The target is Protein HMF1 from leotiomyceta.

Target sequence: MSATPVFTKNAAPPAGPYSQAIKTPTTIYCSGQIPCDAEGNLVEGTIQEKTAACIANLKAVLEEAGSGIEKVVKVNAFLTDMANFAAMNEEYAKWFVHKPARSCVAVKQLPKGVDVEIECIALP

Starting nanobody, numbered sequentially along the chain: QVQLVESGGGSVQAGGSLRLSCVASGDTFKYYVMGWFRQAPGKEREGVAALRRSDGSTYYADSVKGRFTVSLDNAKNTVYLQMNSLKPEDTALYYCAAGFLLKGRSVQRIRVLYWGQGTQVTVSA

This is the structural model for those sequences.
């Protein structure tokens, strides 16, 4: 067994043909999370609140996989407008104090019309 | 790693008052809404009152509006529920909750990440 799907009721359900994460013996690959609850209801608020909600979803997935935010080594952050970069960073920095590698880009659209989505890769 | 510890529950006669407290500890930056839910025997848990930390907005169930007040002491990481004009139907186990506000801006539309263990409120006729 070299790859195991991860699922938790505490994060956004898959909305397509993917898993919340795939766990291998060396690496956990987490799908992007949008700012919503486990039923897909969107979070209301500032970009900081939405960023926190994305990361809380990733945290739930990582914990189900036996890992945690502190073991994240790579993050991809997707915004729909780089004007939100500083506000996203303000919240992001509170969670990722260990400063994993990161890419941040602006994309044309994100699922459900949200303005932020975050994915990560972690050690077990 | 957020822990929520409630206190202040007890028994009181109808028309009386109680003040509930909930002390949050740990990574308090991980949530933006604090509030109170309750569950009476045989009923589902329902939102009672909530406060959004980002702008101080408050939200109440219709059944408690005007009687209950939620407030936050940031220095002590403590949220309070002042319950006045208590009625027998307010009898329930009251839970502190922390999380995020969902679209709809209602005390019933909160994504709760952390729950307290509950404190009992009993209101005698």
């Amino acid at each position: 067994m070299s790859a195991t799907p991860v699922f938790t009721k505490n994060a956004a359900p898959p909305a397509g043909p993917y898993s919340q994460a795939i766990k291998t013996p060396t690496t956990i690959y987490c799908s992007g999370q949008i700012p919503c609850d486990a039923e897909g209801n969107l979070v209301e608020g500032t970009i900081q609140e939405k960023t926190a909600a994305c990361i809380a979803n990733l945290k739930a997935v990582l914990e189900e996989a036996g890992s945690g935010i502190e073991k994240v080594v790579k993050v991809n952050a997707f915004l729909t407008d780089m004007a939100n970069f500083a506000a996203m960073n303000e919240e992001y920095a509170k969670w990722f104090v260990h400063k994993p590698a990161r890419s941040c880009v602006a994309v044309k659209q994100l699922p459900k019309g949200v303005d932020v989505e975050i994915e990560c890769i972690a050690l077990p | 790693q957020v822990q929520l510890v409630e206190s202040g529950g007890g028994s009181v006669q109808a028309g009386g008052s109680l003040r509930l407290s909930c002390v949050a500890s740990g990574d308090t930056f991980k949530y933006y809404v604090m509030g109170w839910f309750r569950q009476a025997p045989g009923k589902e848990r329902e939102g009672v009152a909530a406060l959004r930390r980002s702008d101080g907005s408050t939200y109440y169930a219709d059944s408690v509006k005007g009687r209950f007040t939620v407030s936050l002491d940031n220095a002590k990481n403590t949220v309070y529920l002042q319950m006045n004009s208590l009625k027998p139907e307010d009898t329930a186990l009251y839970y502190c909750a922390a999380g995020f506000l969902l679209k709809g801006r209602s005390v019933q539309r909160i994504r709760v990440l952390y729950w307290g263990q509950g404190t009992q409120v009993t209101v005698s006729a």

Every structure here was predicted, and each verdict on binding comes from scoring a modelled interface, not from a measurement.

The first mutant of the nanobody combined F29Y in CDR1 with K103R and R105T in CDR3. Phe29 had rested against the target's Lys94 and Trp95, Lys103 had made a backbone hydrogen bond to its Leu42, and Arg105 had formed a salt bridge with its Glu44. By the score, the mutant was inferior to the starting design. Tyr29 lost Trp95, Thr105 only grazed Glu44, and Arg103 kept the backbone bond but lay near the target's Lys50. The lost salt bridge and the like charges could both have contributed.

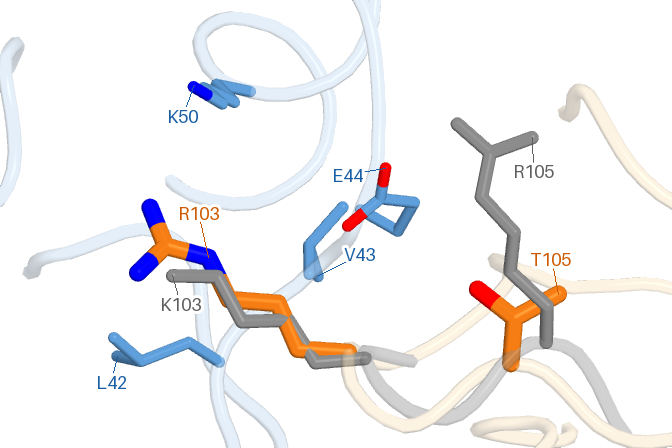
K103R and R105T beside target Leu42, Glu44 and Lys50, with old side chains gray, new ones orange and target residues blue. These views use one predicted model apiece and draw its polar contacts as dashes; the discussion ignores those that don't recur across predictions.

The starting design next received K30Y and L102M. In CDR1, Lys30 had lain against the target's Trp95, near the like charge of Lys59. In CDR3, Leu102 had nestled against Asp37, Asn41 and Val43 of a target loop. The predicted effect was strongly negative, and the nanobody could not be placed reliably. Any relief of charge repulsion was apparently outweighed, perhaps because flexible methionine fitted the loop less well than branched leucine.

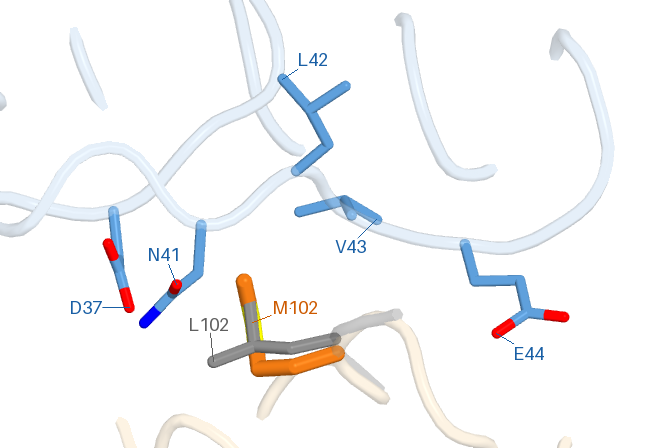
L102M with target Asp37, Asn41 and Val43.

Y32H, L101H and R105N changed residues that all faced target glutamates. Tyr32 in CDR1 had touched Glu49 and hydrogen-bonded to Glu91, while Leu101 in CDR3 had bonded backbone to backbone with Glu44, the salt-bridge partner of Arg105. This mutant scored as far inferior, with no trustworthy arrangement of the complex. Histidine lacks tyrosine's reach and asparagine lacks arginine's charge, so both ends of the interface may have loosened.

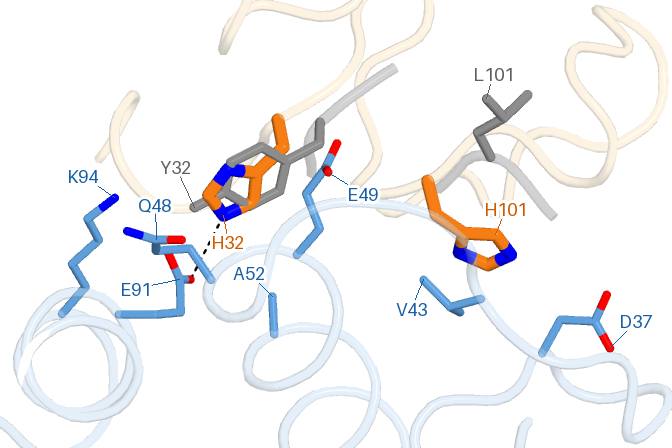
Y32H and L101H with target Val43, Glu49 and Glu91.

S54R in CDR2 and L113F in CDR3 enlarged residues that had only brushed the target, Ser54 at Glu49 and Leu113 at Ala56. The predicted effect was positive, and this became the best design so far. Arg54 lay along the target's Gln48 and Glu49, and Phe113 covered Ala56. Elsewhere, the binder's Lys30 gained a hydrogen bond to the backbone of target Lys94 and its Tyr31 reached Trp95, although its Arg111 lost a bond to Cys36. A positive charge near glutamate and a ring over a small alanine both made chemical sense, but their shares could not be separated.

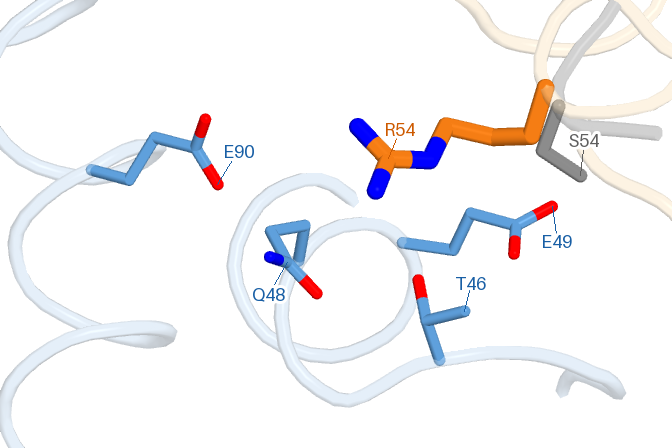
S54R with target Thr46, Gln48 and Glu49.

On that new background came L101N, L102N and R111K, all in CDR3. The leucines had held the target's Asp37 to Glu44 stretch, and Arg111 had touched its Asp37 and hydrogen-bonded to its Asn10 backbone. The score was far inferior, and the prediction settled on no dependable binding mode. Exchanging adjacent leucines for polar amides probably removed nonpolar cover from the target's Val43, though the lysine may also have mattered.

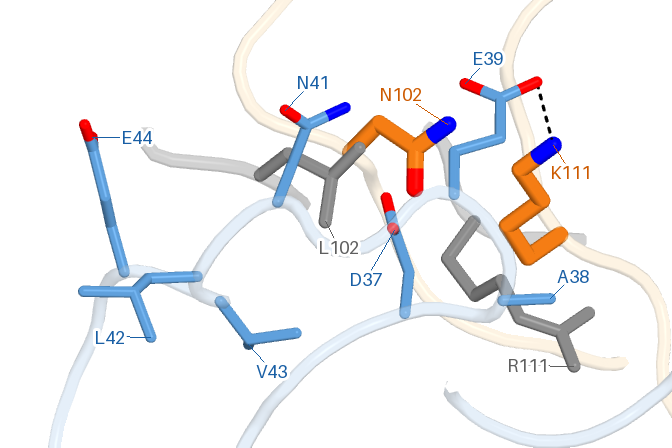
L102N and R111K with target Asp37, Asn41 and Val43.

The next mutant paired T28V with R111L. Thr28 in CDR1 had made no lasting contact, whereas Arg111 had engaged the target's Asn10 and Asp37. It proved superior by the score, and both mutations were carried forward. Val28 stayed clear of the target. Leu111 gave up the hydrogen bond but still touched Asp37, and the binder's Phe113 now also reached target Asn57. The arginine's polar bond was therefore dispensable, and a compact nonpolar side chain may have let CDR3 settle closer.

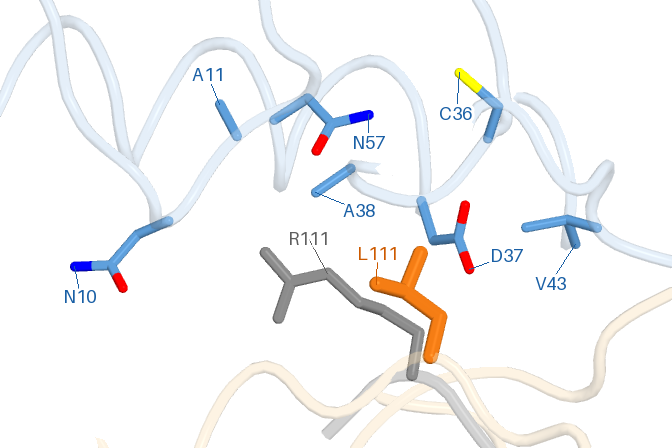
R111L with target Asn10, Asp37 and Asn57.

Y31N and Y32M replaced neighbouring aromatic residues in CDR1. Tyr31 had leaned on the target's Ala56 and Trp95, and Tyr32 had touched Glu49 and Ala52 while hydrogen-bonding to Glu91 and Lys94. The predicted effect was large and negative. Asn31 now bonded to Glu91, the binder's Met32 and Val28 met Trp95, and its Lys30 lost both Lys94 and Trp95. CDR1 seemed to have shifted, suggesting that the rings had held it in register on the target's helices.

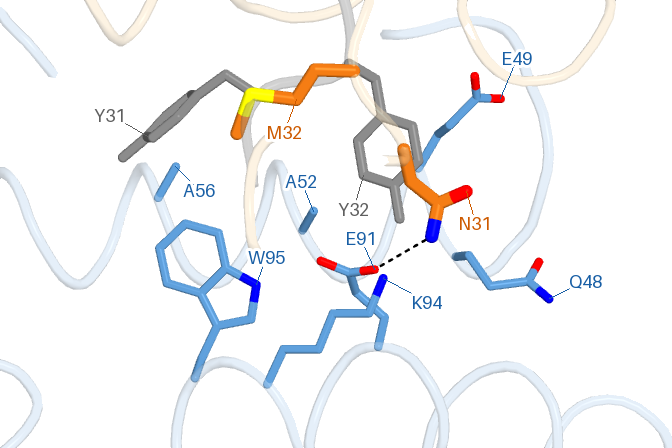
Y32M and Y31N with target Glu49, Glu91, Lys94 and Trp95.

K30S and L102S put serine where Lys30 had contacted the target's Lys94 and Trp95, and where Leu102 had met its Asp37, Asn41 and Val43. Against the best design so far, the result was much inferior by the score. Its placement was too uncertain to assign contacts. Serine is short and polar, so it probably supplied neither lysine's reach nor leucine's nonpolar surface.

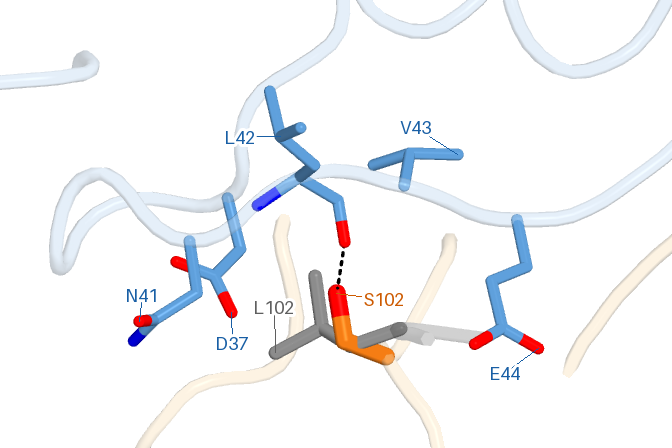
L102S with target Asp37, Asn41 and Val43.

K30R, R109E and F113I were then tried together. Lys30 had bonded to the target's Lys94 backbone, Arg109 in CDR3 had skimmed its Asn41, and Phe113 had covered its Ala56 and Asn57. A strongly negative predicted effect followed, without a credible docked structure. Arginine preserved the charge at position 30, but Glu109 brought a negative charge toward an acidic target loop and Ile113 lacked the broad ring. Any of these changes could have been responsible.

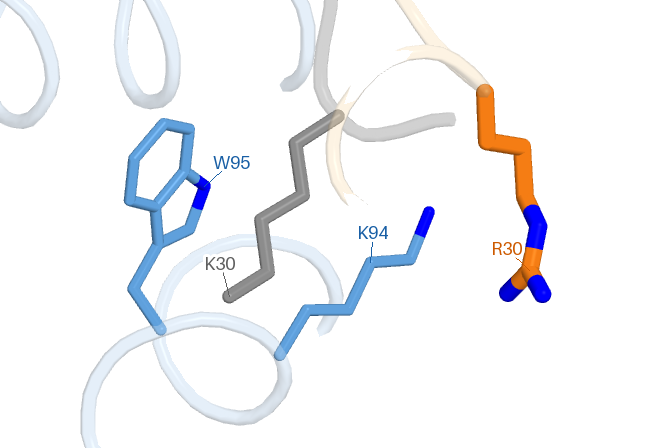
K30R overlaid on the earlier design's pose, with target Lys94 and Trp95.

Another mutant carried R54L, F100Y and K103H. Arg54 by then rested on the target's Thr46, Phe100 in CDR3 sat over its Val43, Ala52, Ala53 and Ala56, and Lys103 bonded to its Leu42 backbone. The score marked this one as far inferior, and the binding geometry was unresolved. The patch under Phe100 was nonpolar, so a tyrosine hydroxyl may have been crowded or left without a partner. The loss of positive charge at the other positions was another possible cause.

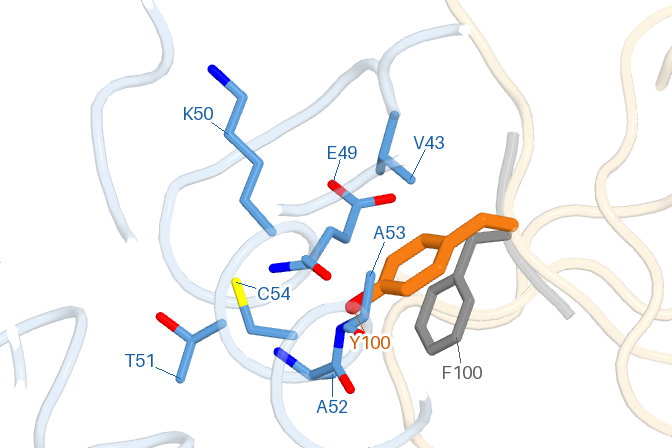
F100Y overlaid on the earlier design's pose, with target Val43, Ala52 and Ala53.

Y31L, L101Q and R109K altered the binder's contact with target Ala56 and Trp95, its backbone bond to Glu44 and its light touch on Asn41, respectively. The predicted effect was markedly negative. Gln101 retained the backbone bond, which needs no particular side chain, but Leu31 and Lys109 both fell out of steady contact. Losing the aromatic partner of Trp95 was the most visible explanation, although it was not tested alone.

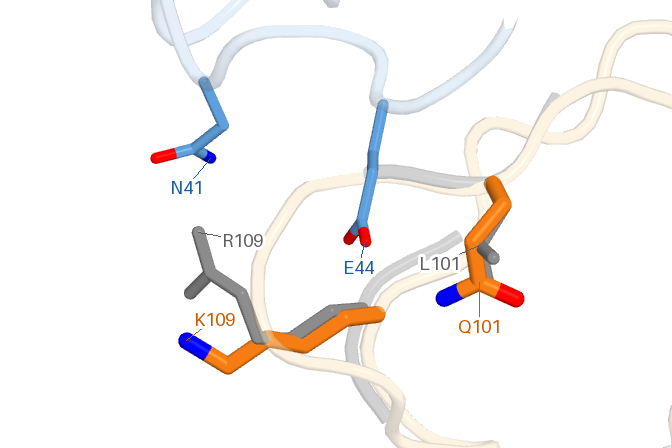
L101Q and R109K with target Asn41 and Glu44.

The combination Y31I, R52Y and F100M touched every CDR. Tyr31 had met the target's Ala56 and Trp95, Arg52 in CDR2 had formed a salt bridge with Glu49, and Phe100 had covered the valine and alanine patch. It was far inferior by the score and yielded no reliable complex. Isoleucine and methionine are still nonpolar, so flat ring shape may have mattered as well as hydrophobicity, though the missing salt bridge clouded that inference.

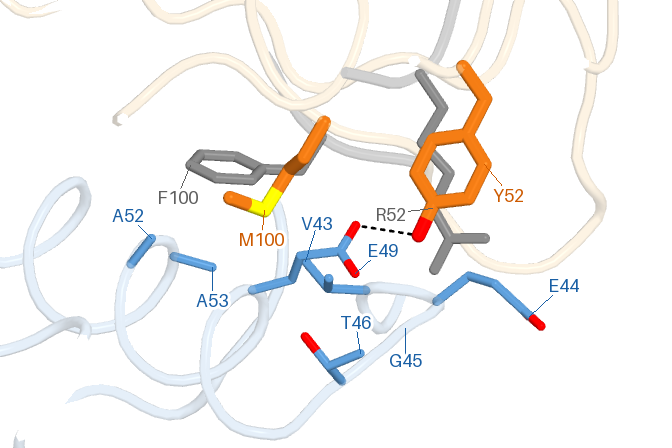
F100M and R52Y with target Val43, Glu49, Ala52 and Ala53.

Y32H and R52Y were also tried as a pair. Tyr32 had spanned the target's Glu49, Ala52, Glu91 and Lys94, and Arg52 had paired with the charge of Glu49. Here the predicted effect was negative. His32 and Tyr52 each touched and hydrogen-bonded to Glu49, but the salt bridge and the links from position 32 to Glu91 and Lys94 were gone. Neutral bonds gathered on one glutamate apparently did not replace a charge pair and a wider reach.

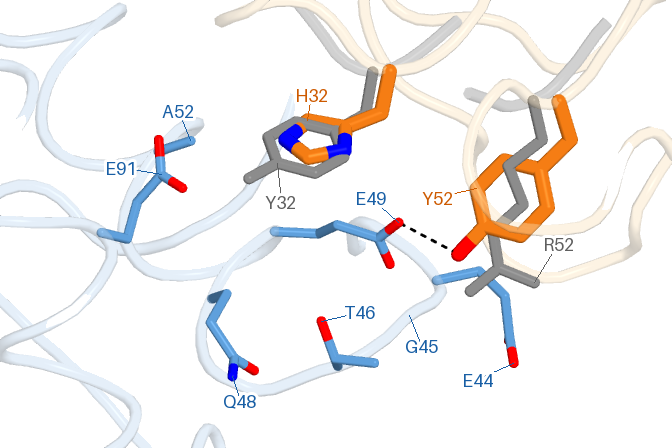
Y32H and R52Y with target Glu49, Ala52 and Glu91.

K30I and L102F returned to the lysine beside the target's Lys94 and Trp95 and the leucine beside its Asp37, Asn41 and Val43. This pair came out much inferior by the score, and its position on the target remained uncertain. Isoleucine cannot donate a side-chain hydrogen bond, and phenylalanine may have been too bulky for the loop. Nonpolar character alone did not appear sufficient.

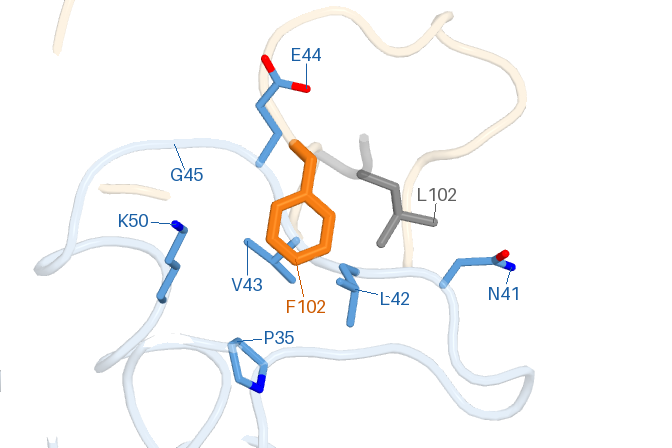
L102F overlaid on the earlier design's pose, with target Asn41, Leu42 and Val43.

K30I was next joined by R109S and L111Y. Lys30 had bonded to the target's Lys94 backbone, Arg109 had glanced off its Asn41, and Leu111 had rested on its Asp37. The predicted effect was heavily negative, leaving no convincing model of the contacts. Poor scores had now accompanied a Lys30 mutation with Leu102 intact more than once, which pointed to the lysine. However, Arg109 had also changed in those mutants, and Tyr111 may have added crowding.

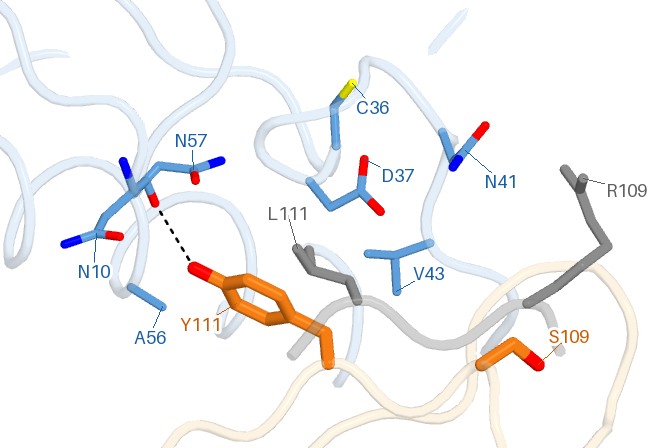
L111Y and R109S with target Asp37, Asn41 and Asn57.

R54S restored the original serine where arginine had touched the target's Thr46, while L101V shortened the residue bonded to its Glu44 backbone. By the score, the mutant was inferior. Val101 kept the backbone bond, and Ser54 touched and hydrogen-bonded to the target's Glu49. These contacts did not clearly explain the decline. The lost positive charge or valine's branching close to the backbone might have contributed.

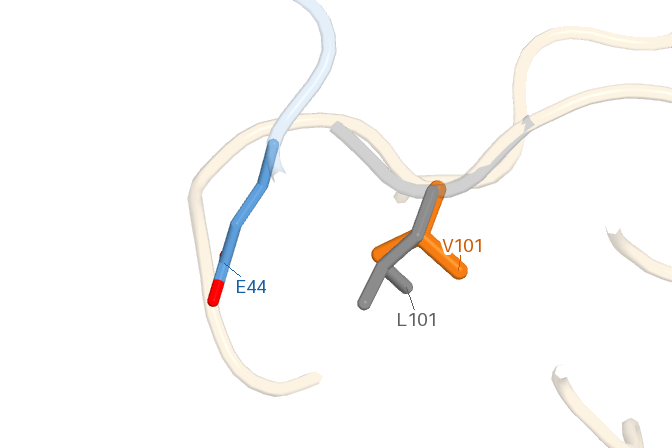
L101V with target Glu44.

F29R, S106T and Y114I lay at the margins of the interface. Phe29 by this stage had no persistent target contact, nor did Ser106 in CDR3, while Tyr114 in CDR3 hydrogen-bonded to the target's Lys59. The predicted effect was positive, making this the best design so far. None of the new side chains held a steady contact, and the binder's Tyr32 lost its bond to target Lys94. The contacts did not account for the gain, which may have come indirectly from loop shape or charge.

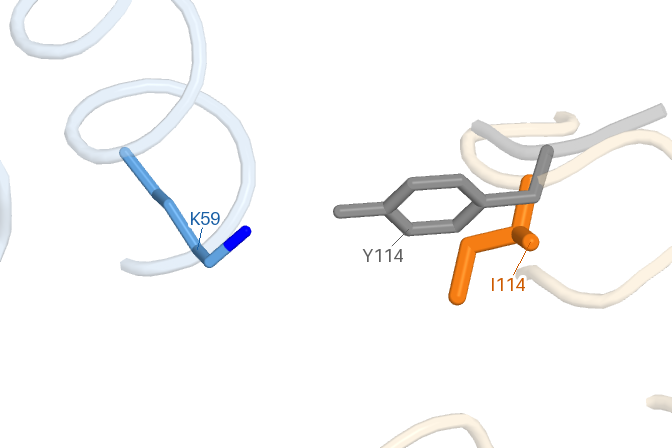
Y114I with target Lys59.

That design then received L101Q, L102I and L111D. Leu101 had bonded to the target's Glu44 backbone, Leu102 had fitted against its Asp37, Asn41 and Val43, and Leu111 had also touched Asp37. The mutant was far inferior by the score, with no dependable docking. Asp111 would have placed a negative charge beside the target's Asp37, a likely source of repulsion, and isoleucine's different branching may have disturbed the fit at position 102.

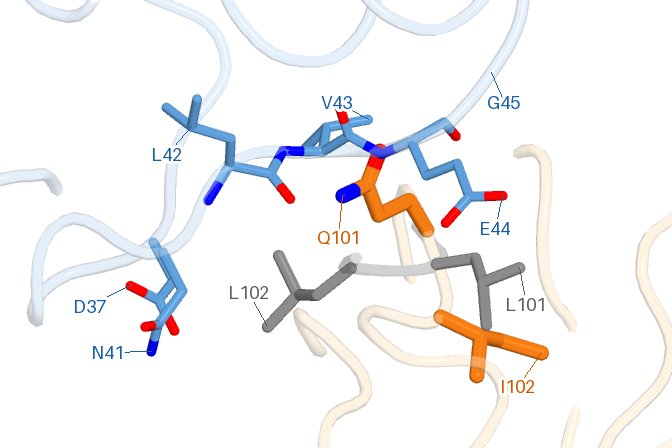
L101Q and L102I overlaid on the earlier design's pose, with target Asp37, Asn41, Val43 and Glu44.

The best design overall carried T28V, F29R, S54R, S106T, R111L, L113F and Y114I. It was far superior to the start by the score, and its interface was predicted with confidence.

Final sequence: QVQLVESGGGSVQAGGSLRLSCVASGDVRKYYVMGWFRQAPGKEREGVAALRRRDGSTYYADSVKGRFTVSLDNAKNTVYLQMNSLKPEDTALYYCAAGFLLKGRTVQRILVFIWGQGTQVTVSA

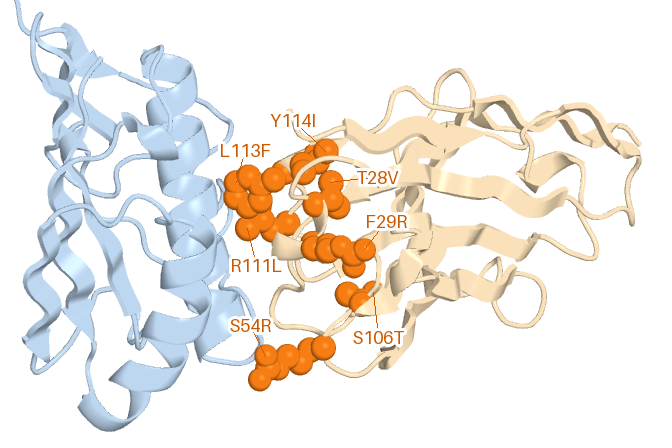
The whole final complex, with the target pale blue, the binder pale orange and side chains that differ from the start as orange spheres.

The predictions favored a binder that gripped both the target's Asp37 to Glu44 loop and the helical surface beside it. In CDR3, this meant phenylalanine at 100 over Val43 and the alanines, leucine at 102 against the loop, and backbone bonds from Leu101 and Lys103 to Glu44 and Leu42. Leucine at 111 and phenylalanine at 113 extended the nonpolar cover to Asp37, Ala56 and Asn57. In CDR1, lysine at 30 and tyrosines at 31 and 32 held the target's Lys94, Trp95 and Glu91. Arginines at 52 and 105 matched its Glu49 and Glu44, with another at 54 lying against Thr46.

The predictions disfavored removing those aromatic rings or salt bridges, replacing the binder's Lys30, Leu101 or Leu102 even with similar residues, and bringing acidic side chains toward the target's acidic loop. Because mutations always came in groups, these preferences were inferred from patterns. Gains came with changes around the edge of the interface that left its core side chains in place.